User: The target is a transcriptional regulator from the Terrabacteria group.

Target sequence: MNPKETVDLQRASQLLKLLGDKTRLTMMKLLSSHECCVCEFVGIFKMSQPAISQHLRKLRDIELVREERRGQWIFYSINSEHEDYLLIKSILDQLPGQDESINDLEKQGLRISCG

Starting binder: SREERFEAFYNFFKEQFEEIRRRYGDKKSIDEAFDEAMEEAEEKFPELSDEDRYRADLLLFREVLKQ

Reply: The structures and binding effects discussed here are plausible, but they are computed, not measured.

User: Would D35L make the binder better?

Reply: Probably, yes, by a wide margin. Binder D35, in helix 2, touches target Q49 and hydrogen-bonds to S53. Leucine gives up that bond but lies against Q49, P50 and S53, suggesting that this patch prefers nonpolar contact to a charge. This design becomes the incumbent, the best so far and the base for further mutations.

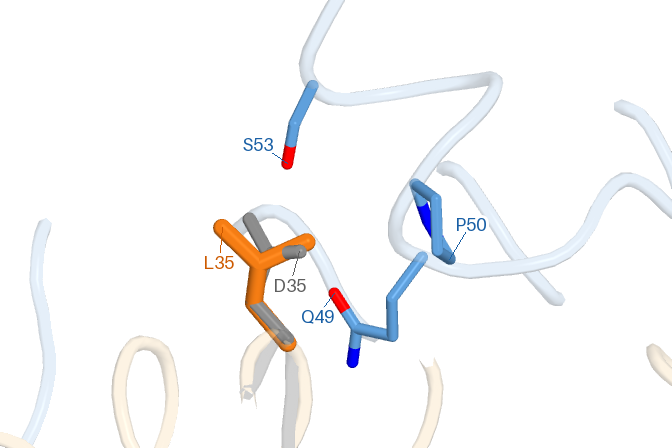
D35L beside target Q49, P50 and S53, with the old side chain gray, the new one orange and target residues blue. Throughout, dashed lines are the polar contacts of just the one model drawn; the text counts only contacts that most of the models share.

User: Is E32V/F61W predicted to bind weaker than the incumbent, or stronger?

Reply: Much weaker, by the prediction. Binder V32 keeps little of the glutamate's contact with target I74. In helix 3, W61 retains target C39 and W73 and reaches Q49, but loses E40, L110 and I112. Tryptophan may be too bulky, though either mutation could be responsible.

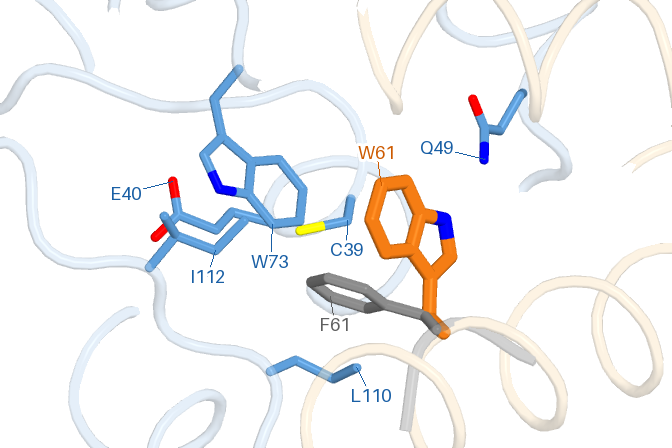
F61W with target C39, Q49, W73, L110 and I112.

User: True or false: E32F/M38T would favor binding.

Reply: False; it is predicted to disfavor binding strongly. Binder F32 leaves target I74, while T38 still meets P50. The binder also loses E39's contact with target P50 and E42's hydrogen bond to S48. Helix 2 may sit less well, but the mutations' effects cannot be separated.

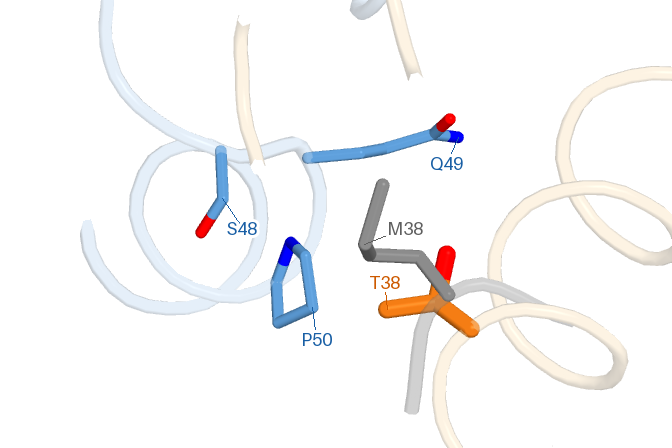
M38T with target S48, Q49 and P50.

User: Is L65F bad news for binding?

Reply: Yes, the prediction is far worse. Binder L65, late in helix 3, touches target W73 and L110, and phenylalanine adds G109, R111 and I112. However, binder V64 loses target W73, and binder R62 loses its hydrogen bond to target Q108. The ring may gain its contacts by displacing its neighbors.

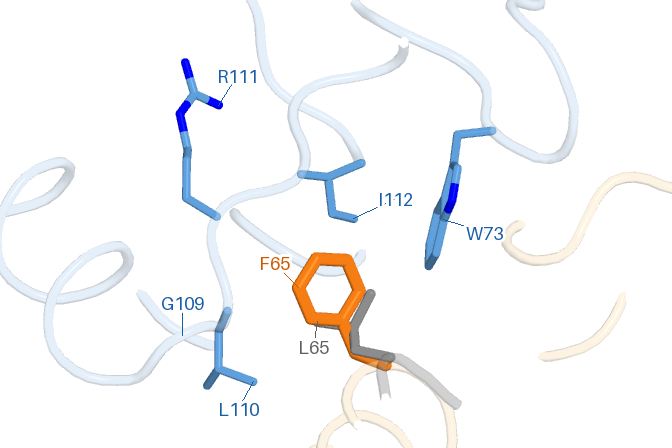
L65F with target W73 and G109 through I112.

User: Would F34L/F61I improve the binder?

Reply: Probably, yes, and it becomes the incumbent. Binder L34 only grazes target C39 and Q49, where phenylalanine rested. Binder I61 keeps target C39 and trades E40, W73, L110 and I112 for V42. Binder Y54 also gains V42, and binder D57 gains a hydrogen bond to Q49. Smaller side chains may let the helices settle better, though neither mutation earns the credit alone.

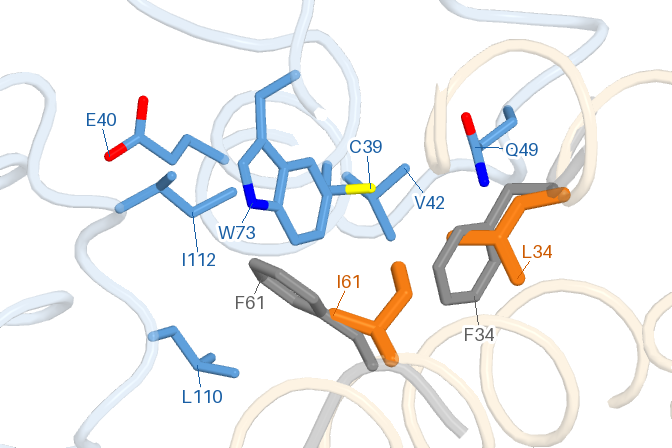
F34L/F61I with target C39, V42, Q49 and W73.

User: Is D26E expected to weaken binding or strengthen it?

Reply: Probably neither, so the incumbent stays. This binder loop residue hydrogen-bonds to target R69 through its backbone, which a longer side chain leaves available.

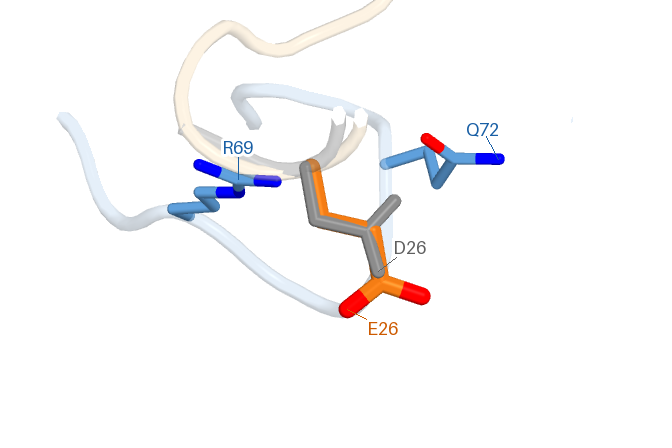
D26E with target R69 and Q72.

User: True or false: L65K would favor binding over the incumbent.

Reply: False; weaker binding is expected. Binder K65 keeps target L110 and I112 and hydrogen-bonds to the backbone of G109 and R111, but loses W73. The new bonds apparently do not repay the loss of leucine's nonpolar contact with that ring.

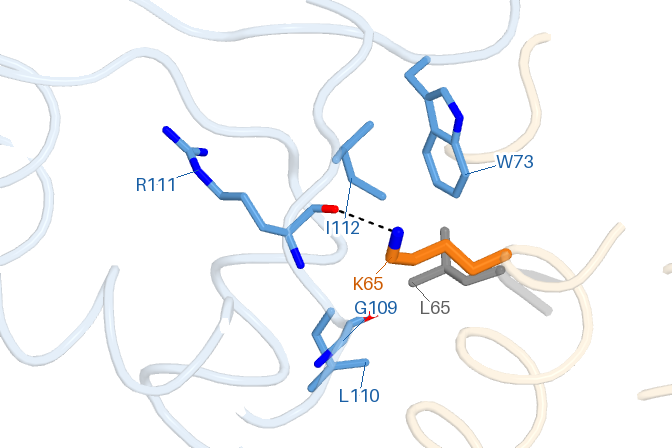
L65K with target W73 and G109 through I112.

User: Does L34H spell trouble for binding?

Reply: Yes, serious trouble is predicted. Binder H34 meets target Q49 more fully than leucine does, yet binder D57 loses a hydrogen bond to Q49, and binder R62 loses one to target Q108. A polar ring may unsettle a position better suited to nonpolar side chains.

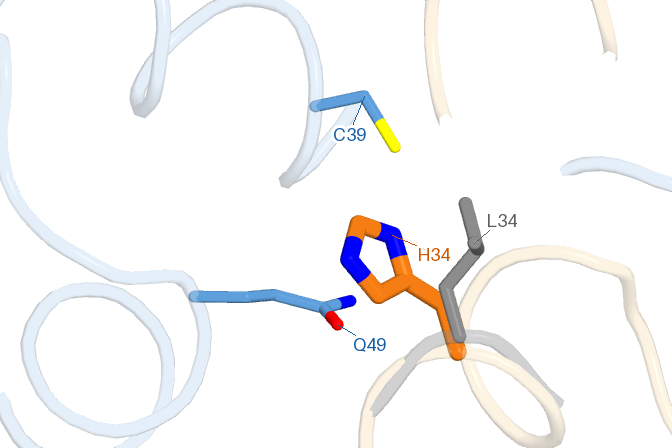
L34H with target C39 and Q49.

User: Would I30L make a better binder?

Reply: Probably not; it looks unchanged and is not kept. At the start of binder helix 2, either residue rests against target Q72 and W73 and makes a backbone-to-backbone hydrogen bond with Q72.

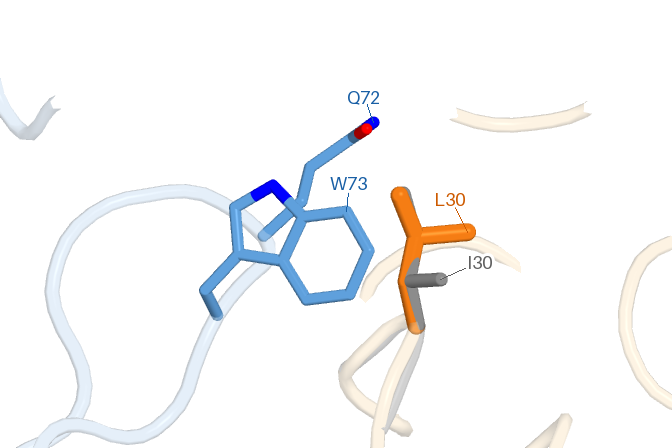
I30L with target Q72 and W73.

User: Is the I30F variant expected to bind weaker or stronger?

Reply: Roughly equal binding is predicted, so I30 stays. The ring preserves the same contacts with target Q72 and W73, including the backbone bond, suggesting that this position accepts varied hydrophobic shapes.

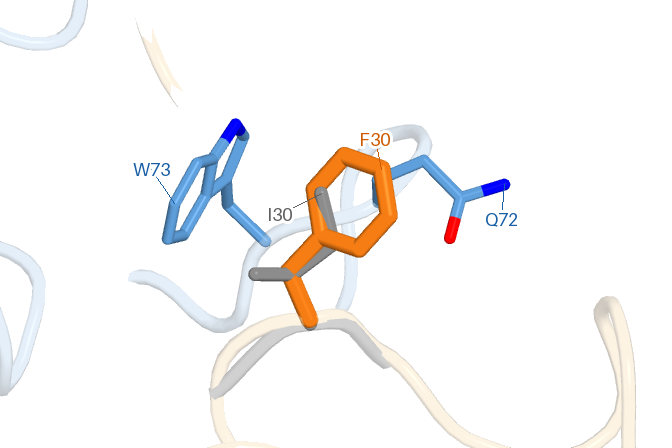
I30F with target Q72 and W73.

User: True or false: L35Y would help binding.

Reply: False; it is predicted to hurt. Binder Y35 touches target P50 and S53 but loses Q49. The long aromatic side chain seems to fit this patch less well than leucine.

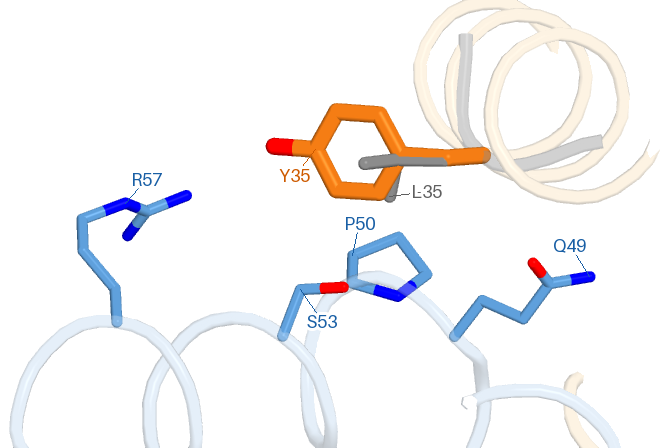
L35Y with target Q49, P50, S53 and R57.

User: Is R21G/I30V bad news for binding?

Reply: No, it is predicted to be neutral, and the incumbent stands. Glycine removes the hydrogen bond from binder R21, in helix 1, to target Q72, while binder V30 preserves isoleucine's contacts. The arginine's bond appears dispensable.

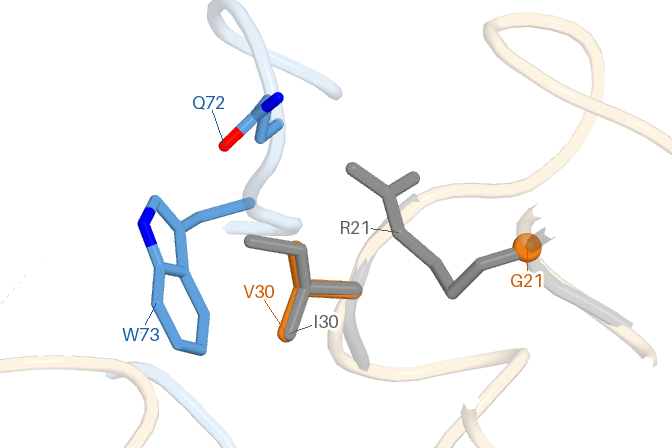
R21G/I30V with target Q72 and W73.

User: Would M38Q/L65K make the binder better?

Reply: Probably not; it looks worse. Binder Q38 touches target P50 as methionine does, while K65 again loses target W73. L65K also fares worse alone, so it may explain the decline, with no rescue from M38Q.

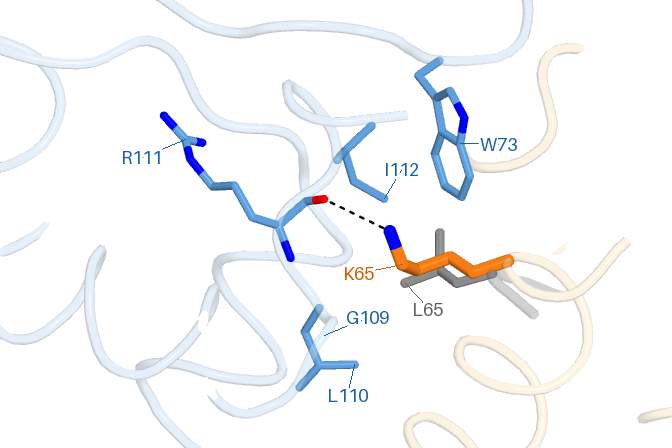
L65K with target W73, L110, R111 and I112.

User: Is Y54F predicted to bind weaker than the incumbent, or stronger?

Reply: Probably neither, so Y54 stays. Either ring in binder helix 3 lies against target V42, K46 and M47, suggesting that the hydroxyl contributes little.

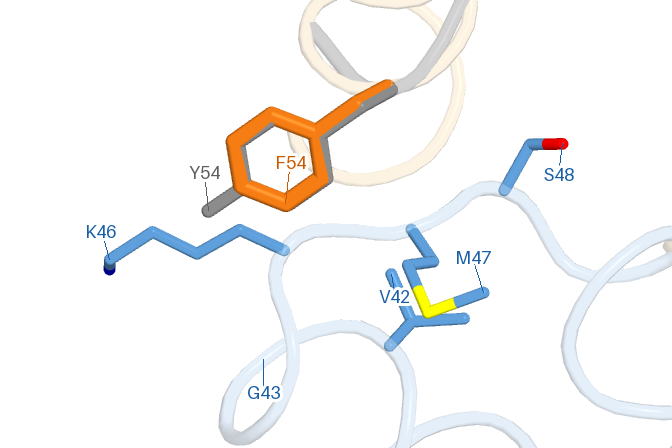
Y54F with target V42, K46 and M47.

User: True or false: L35D would favor binding.

Reply: False; modelled binding weakens. Restoring the binder's aspartate recovers the hydrogen bond to target S53 but sacrifices contact with P50. That bond probably cannot offset the cost of stripping water from a carboxylate.

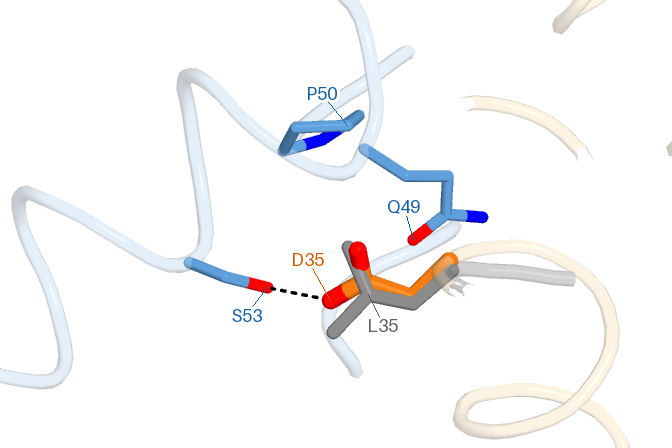
L35D with target Q49, P50 and S53.

User: Is S29L/I30D bad for binding?

Reply: Yes, according to the prediction. In the binder loop, L29 adds target Q72 to its contacts with R69 and I74. Binder D30 keeps the backbone bond to target Q72 but loses W73, and binder D26 loses its bond to R69. A charge may suit the tryptophan surface poorly, although S29L could share the blame.

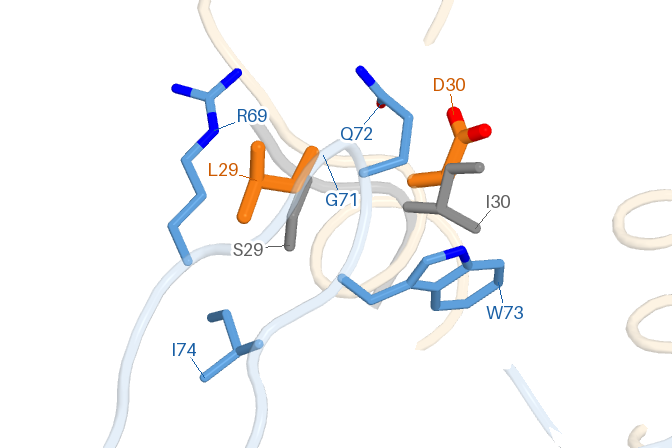
S29L/I30D with target R69, Q72, W73 and I74.

User: Would S29K/L35N/R53E improve the binder?

Reply: Probably not; it looks far worse. Binder K29 puts a positive charge near target R69, and N35 only brushes target Q49 and P50. Binder position 53 hardly reaches target S48 before or after. Repulsion and lost leucine packing are plausible causes, but neither is isolated.

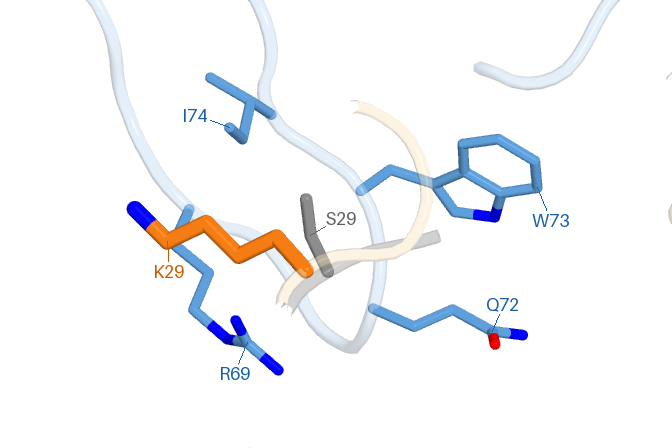
S29K with target R69, Q72, W73 and I74.

User: Is R21M/E39P expected to bind weaker or stronger?

Reply: Much weaker, as modelled. Binder M21 loses the hydrogen bond to target Q72, P39 loses target P50, and the binder loop rearranges its contacts with target R69. Since R21 appears dispensable, proline disrupting helix 2 is the likelier cause, though this is an inference.

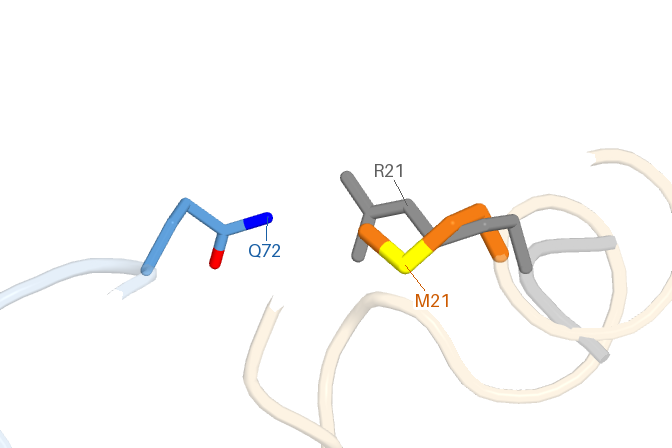
R21M with target Q72.

User: True or false: I30Y/L48M/D57S would favor binding.

Reply: True, according to the prediction, and it becomes the incumbent. Binder Y30 preserves the contacts with target Q72 and W73, while binder loop position 48 stays off the interface. Binder S57 hydrogen-bonds to target Q49 but drops aspartate's packing against V42 and Q49 and its bond to the Q49 backbone. Binder S29 and D31 gain contact with target Q72 and I74, respectively. These contacts do not clearly explain the gain, and no single mutation can be credited.

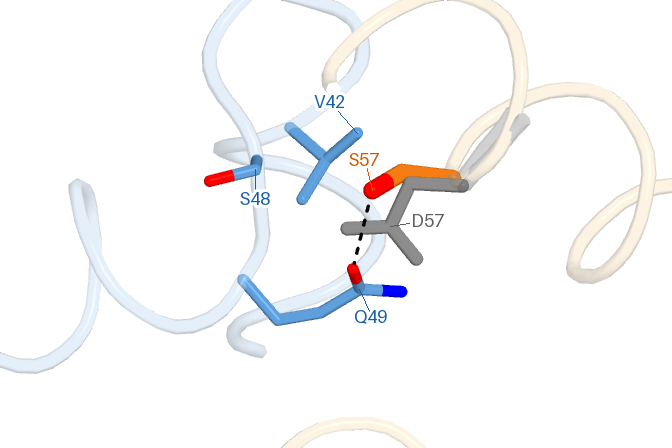
D57S with target V42, S48 and Q49.

User: Which design is best overall?

Reply: The one carrying I30Y/F34L/D35L/L48M/D57S/F61I. It is predicted to bind far better than the start, with a confidently modelled interface.

Final sequence: SREERFEAFYNFFKEQFEEIRRRYGDKKSYDEALLEAMEEAEEKFPEMSDEDRYRASLLLIREVLKQ

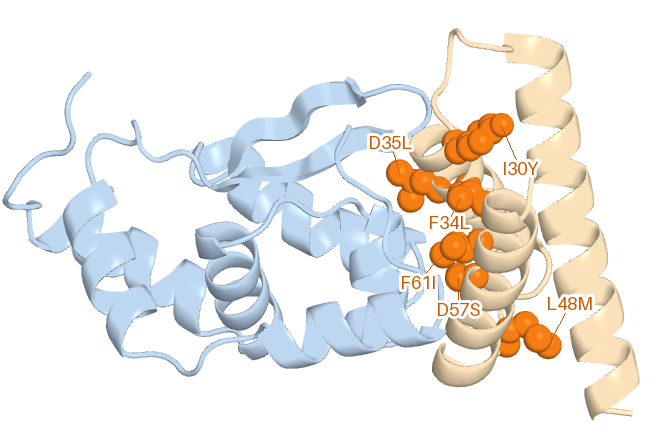
The final complex, with the target pale blue, the binder pale orange and side chains that differ from the start as orange spheres.

User: What does this target want from a binder?

Reply: The predictions most clearly favor leucine at binder position 35, against target Q49, P50 and S53; aspartate and tyrosine both do worse. They also favor leucine at 65, against target W73, L110 and I112, over phenylalanine or lysine. At binder positions 34 and 61, near target C39, V42 and Q49, leucine and isoleucine together beat the original phenylalanines.

Binder position 30 supplies a backbone bond to target Q72 and accepts varied aliphatic or aromatic side chains against W73. Either tyrosine or phenylalanine serves at binder position 54, and the best design keeps a small hydrogen-bonding residue at 57 beside target Q49.

The predictions argue against histidine at binder position 34. Less certainly, because these come in combinations, they discourage tryptophan at 61, aspartate at 30, lysine at 29, proline within helix 2 and hydrophobic replacements for E32. Overall, they favor moderately sized nonpolar side chains that preserve their neighbors' contacts over added bulk or charge.